The surface covered by this nanobody centres on a helix of its target, a FeoA domain protein from Methanocella, and extends onto the neighbouring loops and strands.

Target: MSGKLDRTVNVGKYKGGEAQVRTILGSQGLDAKTIVLKTHDQHNESWDIVLANGKKVQLLASKKNPSVTIKEV

Starting nanobody: DVQLVESGGGSVQAGGSLRLSCAASGKTSGIDVMGWFRQAPGKEREGVAAGLTSDGDTYYADSVKGRFTVSLDNAENTVYLQMNSLKPEDTALYYCAAIKYLGSSSSGGSYWTYWGQGTQVTVSS

Folding the sequences together gives this model.
């Protein structure tokens, strides 16, 4: 799985919140154990995520962009 | 305490369509997310699609986007997967899964706590 977790996911409309983030991650086969909203500004959010298998990813999202970015940390 | 039962799997030629259903029963109050996963022989289980029960928003893996549609019927506690333009690489055992109440401490690791037994989809070339 290393290196293969990076991706951009078209979600249509990012609304925020743990339920949406977990649903997006689930659609990508990523089972989040913990989710922390790490940073945000007017439109952008960054989530730190630890997966059930121990791997770490960051989810970057914008309420102005139909896509979110997932990056391995 | 929640039971998920998939149906609708089968064999189809490439280009064909199938519709999967997954009915939830038992203590279904508090299901927040329902989704579909799949696993082909020799491969890791992968996500296919998922939906939020609160507003019906849906999300897809890139490999199925534009071809598959997930929908939820909250009144029937049922999630559907309409699979169009099927390809041989879609051949897999398809599982329904659910997240009930998003408290992290209750599961010990995985929030996808409830899983069906799976329904086989086979797409011949």
């Amino acid at each position: 799985m290393s290196g293969k977790l990076d991706r951009t996911v078209n979600v249509g409309k990012y609304k925020g919140g743990e339920a949406q983030v977990r649903t997006i991650l689930g659609s990508q086969g990523l089972d989040a154990k913990t989710i922390v909203l790490k940073t945000h500004d007017q439109h952008n959010e960054s989530w730190d995520i630890v997966l059930a298998n121990g791997k770490k990813v960051q989810l970057l999202a914008s309420k102005k962009n139909p896509s979110v970015t997932i990056k391995e940390v | 305490d929640v039971q998920l039962v998939e149906s609708g799997g089968g064999s189809v030629q490439a280009g064909g369509s199938l519709r999967l259903s997954c009915a939830a029963s038992g203590k279904t109050s508090g299901i927040d997310v329902m989704g579909w996963f799949r696993q082909a022989p020799g491969k890791e289980r992968e996500g296919v699609a998922a939906g939020l029960t609160s507003d019906g928003d849906t999300y897809y893996a890139d490999s199925v986007k534009g071809r598959f549609t997930v929908s939820l019927d909250n009144a029937e506690n049922t999630v559907y997967l309409q699979m169009n333009s099927l390809k041989p690489e879609d051949t897999a055992l398809y599982y329904c899964a659910a997240i009930k109440y998003l408290g992290s401490s209750s599961s010990g690791g995985s929030y996808w706590t409830y899983w069906g037994q799976g329904t086989q989809v086979t797409v011949s070339s």

Residues are numbered sequentially along each chain, not by an antibody scheme. At the outset, the binder's CDR2 lies against target A19, Q20, T23, I24 and S27, while CDR3 reaches target R22, G26 and D31. Every structure and outcome here is a model's prediction, not an experimental result.

## Design 1

Is a colleague right to think that D32->E/G51->T/Y111->M binds more poorly than the starting nanobody?

Prediction: No, it is expected to bind more strongly.

In CDR3, M111 keeps the tyrosine's contact with target R22 and its backbone hydrogen bond to D31, but loses A32. Binder position 32 in CDR1 still has no lasting contact, and 51 in CDR2 still only grazes target T23. The contacts do not explain the gain. This design becomes the current lead.

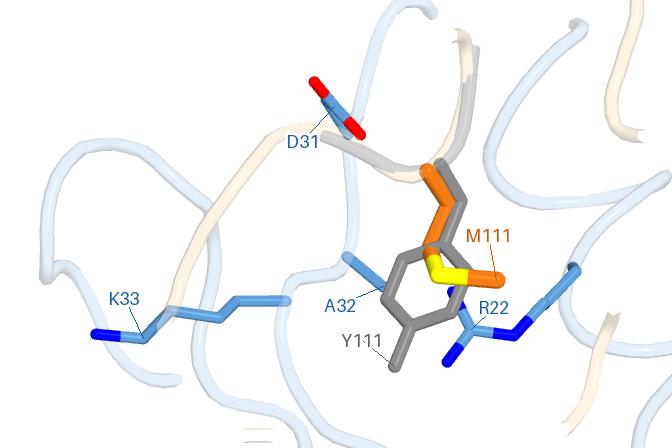
Y111->M near target R22, D31 and A32, with the old side chain gray, the new one orange and target residues blue. In every panel, a dashed line is a polar contact in that particular model; the discussion ignores those that don't recur across predictions.

## Design 2

Is binding lost with Y59->M/L102->Q?

Prediction: Yes, modelled binding declines sharply.

In the current lead, Y59 in CDR2 rests against target V11, T23 and I24 and hydrogen-bonds to Q20, while L102 in CDR3 meets A19 and R22. The variant cannot be placed reliably. Losing the aromatic ring or making the leucine site polar could each be responsible.

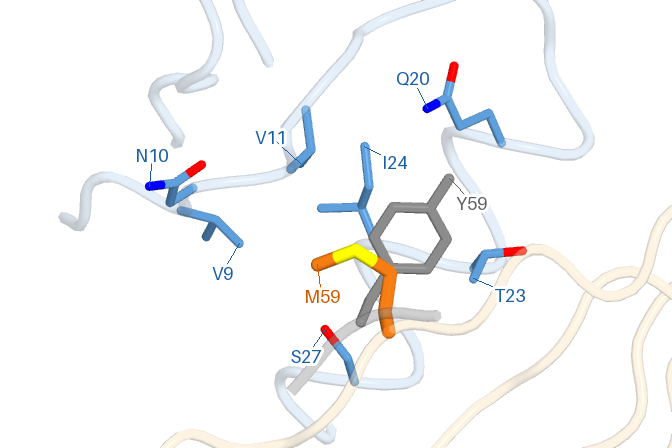
Y59->M beside target V11, Q20, T23 and I24.

## Design 3

Is V33->A a gain-of-affinity replacement?

Prediction: Yes, computed affinity improves greatly.

This CDR1 residue touches target T23 both before and after. Elsewhere, binder F37 gains contact with target G26, L52 with Q20, and M111 with D31. The hydrogen bonds from binder S110 and M111 to D31 disappear, as does M111's contact with R22. The smaller side chain may let the nanobody settle more closely on the helix. A33 joins the current lead.

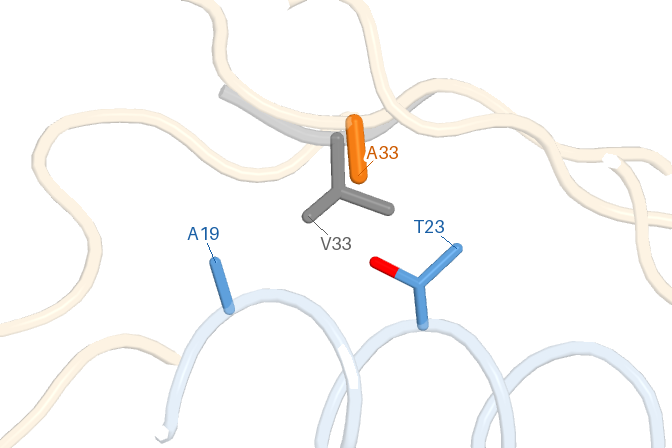
V33->A beside target A19 and T23.

## Design 4

Which tag fits T51->Q/M111->W: better, worse or tie?

Prediction: Worse, by a wide margin.

Binder T51 only brushes target T23, whereas M111 now nestles against D31, K33 and A52. Both replacements add bulk, so crowding is plausible, but no dependable complex emerges to show where.

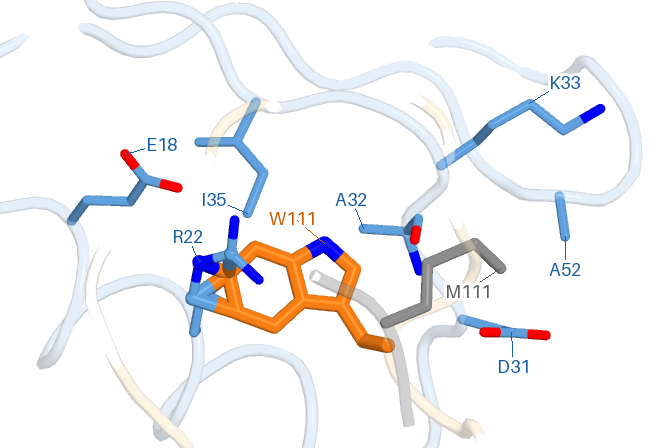
M111->W among target D31, A32, K33 and A52.

## Design 5

Is binding increased, decreased or unchanged by L52->I/Y59->R/S110->G?

Prediction: Greatly decreased in the model.

Beforehand, L52 in CDR2 covers target A19, Q20 and T23, Y59 lies on V11, T23 and I24, and the backbone of S110 in CDR3 hydrogen-bonds to target R22. The variant's placement is uncertain. A charged arginine may suit Y59's largely nonpolar site poorly, though the three effects cannot be separated.

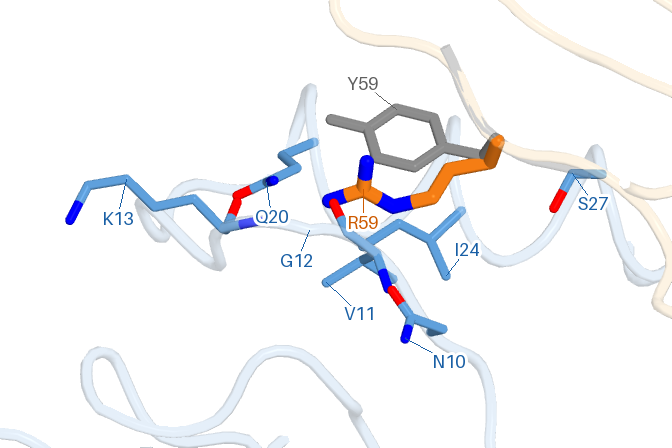
Y59->R, overlaid on the earlier design's pose, near target V11, Q20 and I24.

## Design 6

Does L52->Y/L102->M/G103->A improve complementarity at the interface?

Prediction: No, computed binding worsens markedly.

In the current lead, L52 and L102 both touch target A19, and G103 in CDR3 skims E18. Larger or longer side chains may fit badly so near the helix, but without a trustworthy pose the cause stays open.

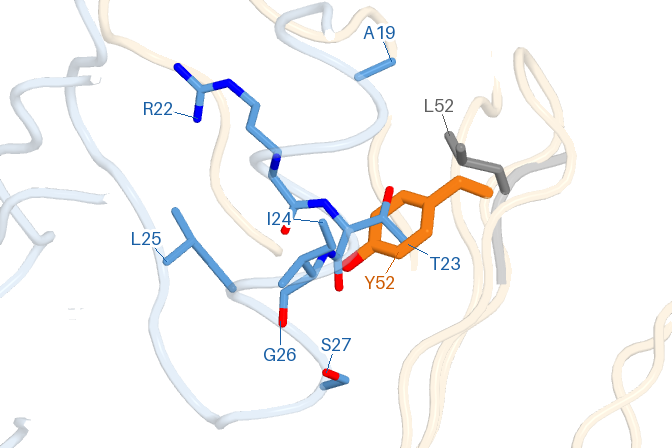
L52->Y, overlaid on the earlier design's pose, near target A19, R22 and T23.

## Design 7

Is it true, as a colleague suspects, that Y59->T binds more poorly than the current lead?

Prediction: Yes, it is expected to bind far more poorly.

This time Y59 changes alone, and that is enough to leave no convincing complex. Threonine retains a hydroxyl but is probably too short to span target V11, T23 and I24 or to reach Q20.

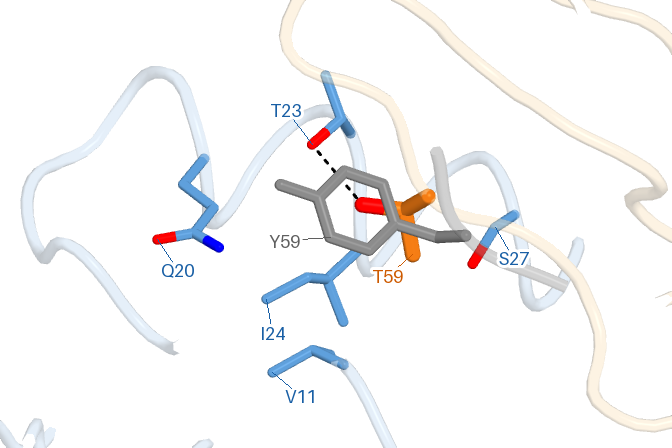
Y59->T beside target V11, Q20, T23 and I24.

## Design 8

Does binding fall with A50->I/I99->V/S110->K?

Prediction: Yes, modelled binding falls steeply.

In the current lead, A50 in CDR2 sits against target S27, I99 in CDR3 grazes R22, and S110 bonds to that arginine through its backbone. The new contacts cannot be read reliably. Isoleucine might crowd S27, or lysine might be repelled by R22.

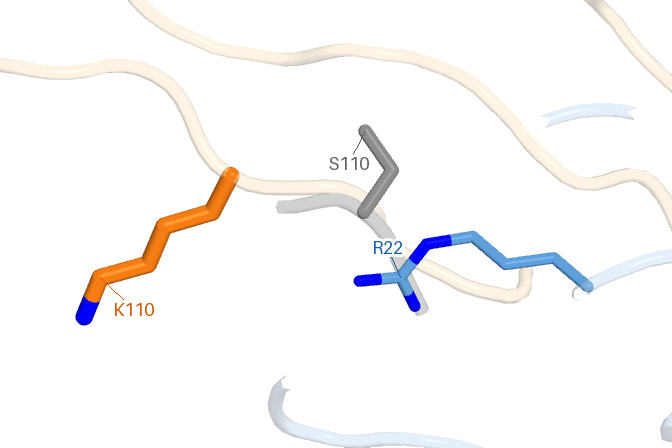
S110->K, overlaid on the earlier design's pose, near target R22.

## Design 9

Does G103->S/G109->T bring a gain in affinity?

Prediction: No, it reduces computed affinity.

Both CDR3 positions stay at the fringe: 103 still skims target E18, while 109 trades faint contact with E18 and R22 for faint contact with K33. The contacts explain little, though the loop may need glycine's flexibility at one or both sites.

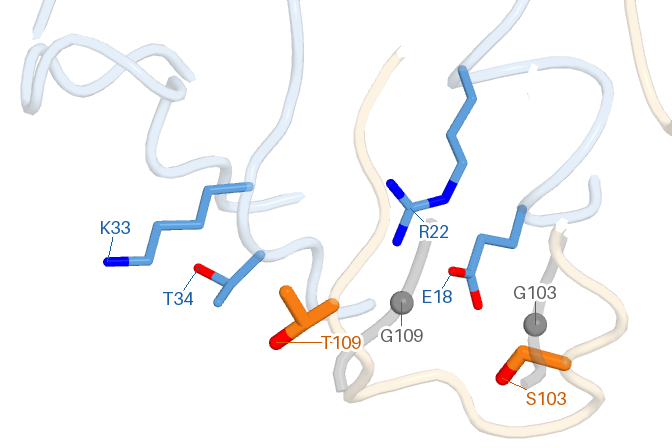
G103->S/G109->T near target E18, R22 and K33.

## Design 10

Would you tag G103->W/S110->N as better, worse or a tie?

Prediction: Much worse.

The glycine near target E18 becomes the largest side chain, and the serine bonded to target R22 also grows. No clear binding arrangement results, which may mean that this part of CDR3 has little spare room.

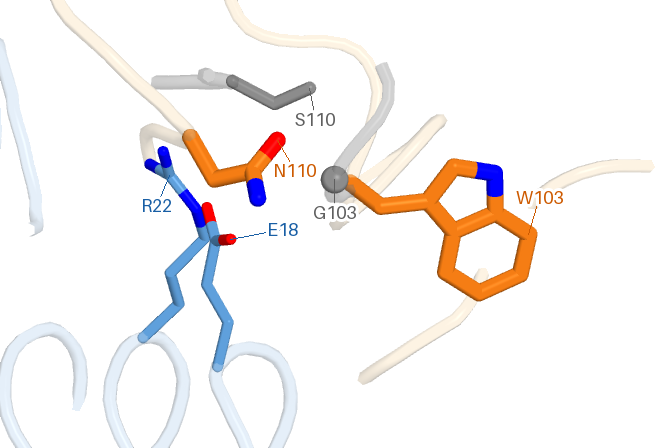
G103->W/S110->N near target E18 and R22.

## Design 11

How would you classify binding after L52->Y: increased, decreased or unchanged?

Prediction: Decreased, with a large computed loss.

Leucine fits against target A19, Q20 and T23, and this replacement alone leaves the nanobody without a well-defined position. The site seems to prefer leucine's particular shape to a long, rigid ring.

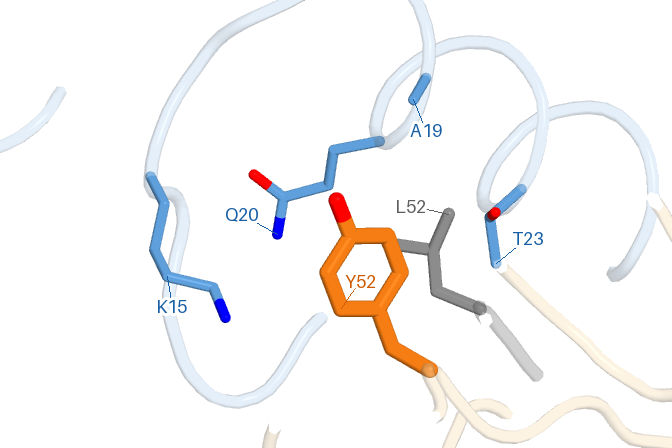
L52->Y beside target K15, A19, Q20 and T23.

## Design 12

Does Y101->R/S110->G improve the fit to the target?

Prediction: Yes, modelled binding improves.

Neither tyrosine nor arginine at CDR3 position 101 makes a persistent contact. G110 keeps the backbone hydrogen bond to target R22, which needs no side chain, and binder M111 gains contact with A32. Glycine may ease the loop into place, but either replacement could account for the gain. Both enter the current lead.

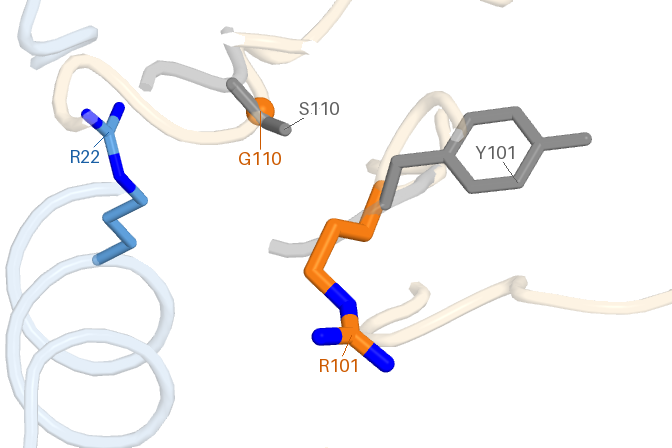
Y101->R/S110->G with target R22.

## Design 13

A colleague expects L52->F/D57->E/G110->N to bind more poorly than the current lead. Do you agree?

Prediction: Yes, computed binding is far weaker.

Before the change, L52 contacts target A19 and Q20, D57 in CDR2 forms a salt bridge with K15, and G110 bonds to R22. Afterwards no credible pose is found. Glutamate preserves the charge, and design 11 makes the ring at 52 a suspect, though an unproven one.

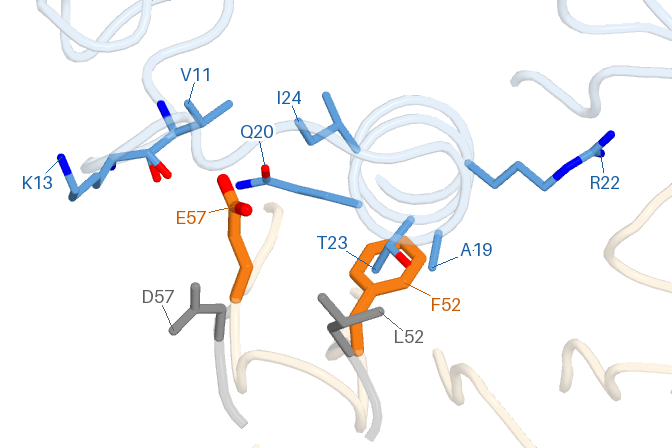
L52->F/D57->E, overlaid on the earlier design's pose, near target A19, Q20 and T23.

## Design 14

Is binding lost with E32->F/I99->W?

Prediction: Yes, a large decline is expected.

F32 brushes target A19, as E32 does in the current lead. W99 keeps isoleucine's contact with target R22 and adds E18 and A19, while binder M111 loses A32. The added bulk may displace CDR3, so touching more surface need not mean fitting better.

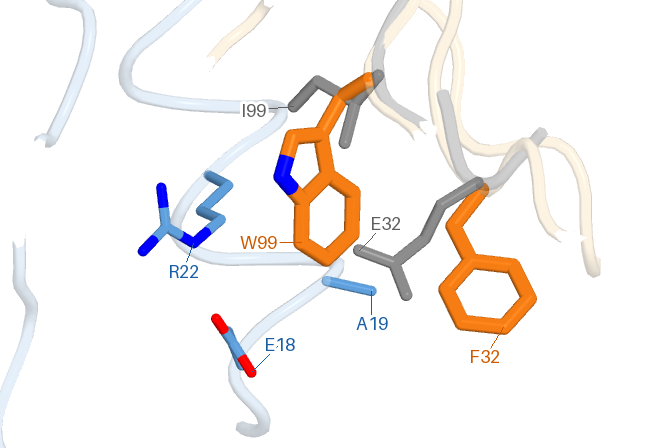
E32->F/I99->W near target E18, A19 and R22.

## Design 15

Is T51->S a gain-of-affinity replacement?

Prediction: No, computed affinity is about the same.

Either residue makes only glancing contact with target T23, suggesting that threonine's extra methyl contributes little. The current lead keeps T51.

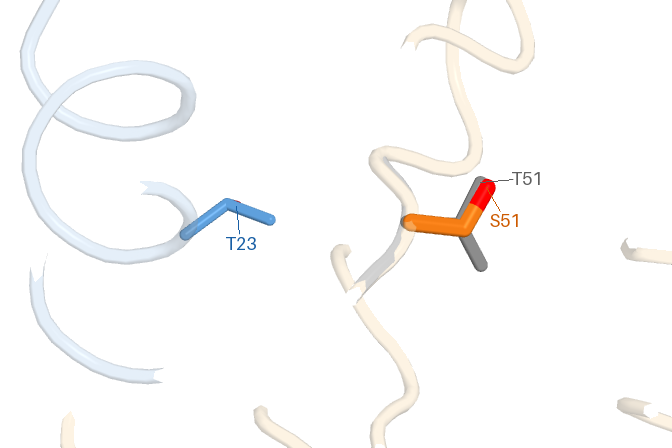
T51->S beside target T23.

## Design 16

Better, worse or tie: which describes L52->V/S107->N?

Prediction: Far worse.

L52 lies on target A19 and Q20, while S107 in CDR3 hardly reaches E18. The variant has no dependable placement. Valine may be too short to fill leucine's place, although the asparagine could also contribute.

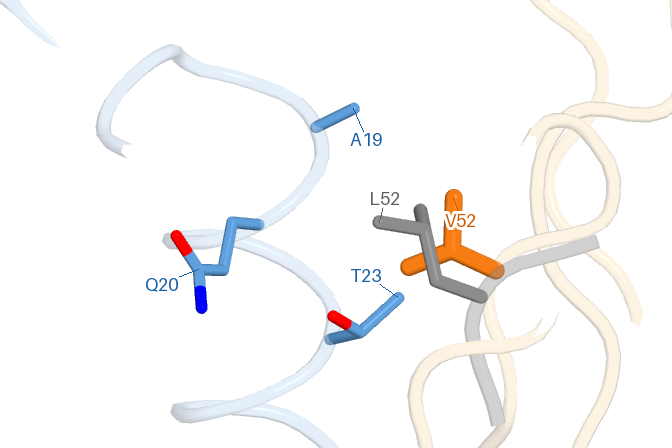
L52->V beside target A19, Q20 and T23.

## What this target wants

The best overall is design 12, predicted to bind far better than the start. It carries D32->E/V33->A/G51->T/Y101->R/S110->G/Y111->M.

Final nanobody: DVQLVESGGGSVQAGGSLRLSCAASGKTSGIEAMGWFRQAPGKEREGVAATLTSDGDTYYADSVKGRFTVSLDNAENTVYLQMNSLKPEDTALYYCAAIKRLGSSSSGGGMWTYWGQGTQVTVSS

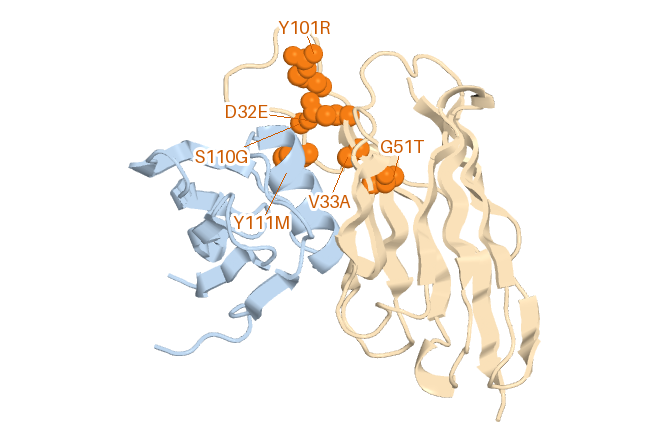
The final complex, with the target pale blue, the binder pale orange and side chains that differ from the start as orange spheres.

The predictions favor a close, mostly nonpolar fit along the target helix. Single replacements support a small alanine at binder position 33 against T23, leucine at 52 against A19 and Q20, and tyrosine at 59, which covers V11, T23 and I24 and hydrogen-bonds to Q20.

Other modelled contacts are not tested individually. The binder's acidic D55 and D57 pair with target K15, and its small A50 meets T23 and S27. In the framework, F37 rests on target G26 and G29, and Y60's backbone bonds to Q28. In CDR3, I99 and the backbone of G110 hold target R22, flexible M111 lies across D31, A32, K33 and A52, and W112 covers G26 and D31, with a backbone bond to the latter.

The predictions argue against replacing binder Y59 or L52. More tentatively, since these replacements come in combinations, they disfavor added bulk at 50, 99 and 110, tryptophan at 111, and giving up the glycines at 103 and 109.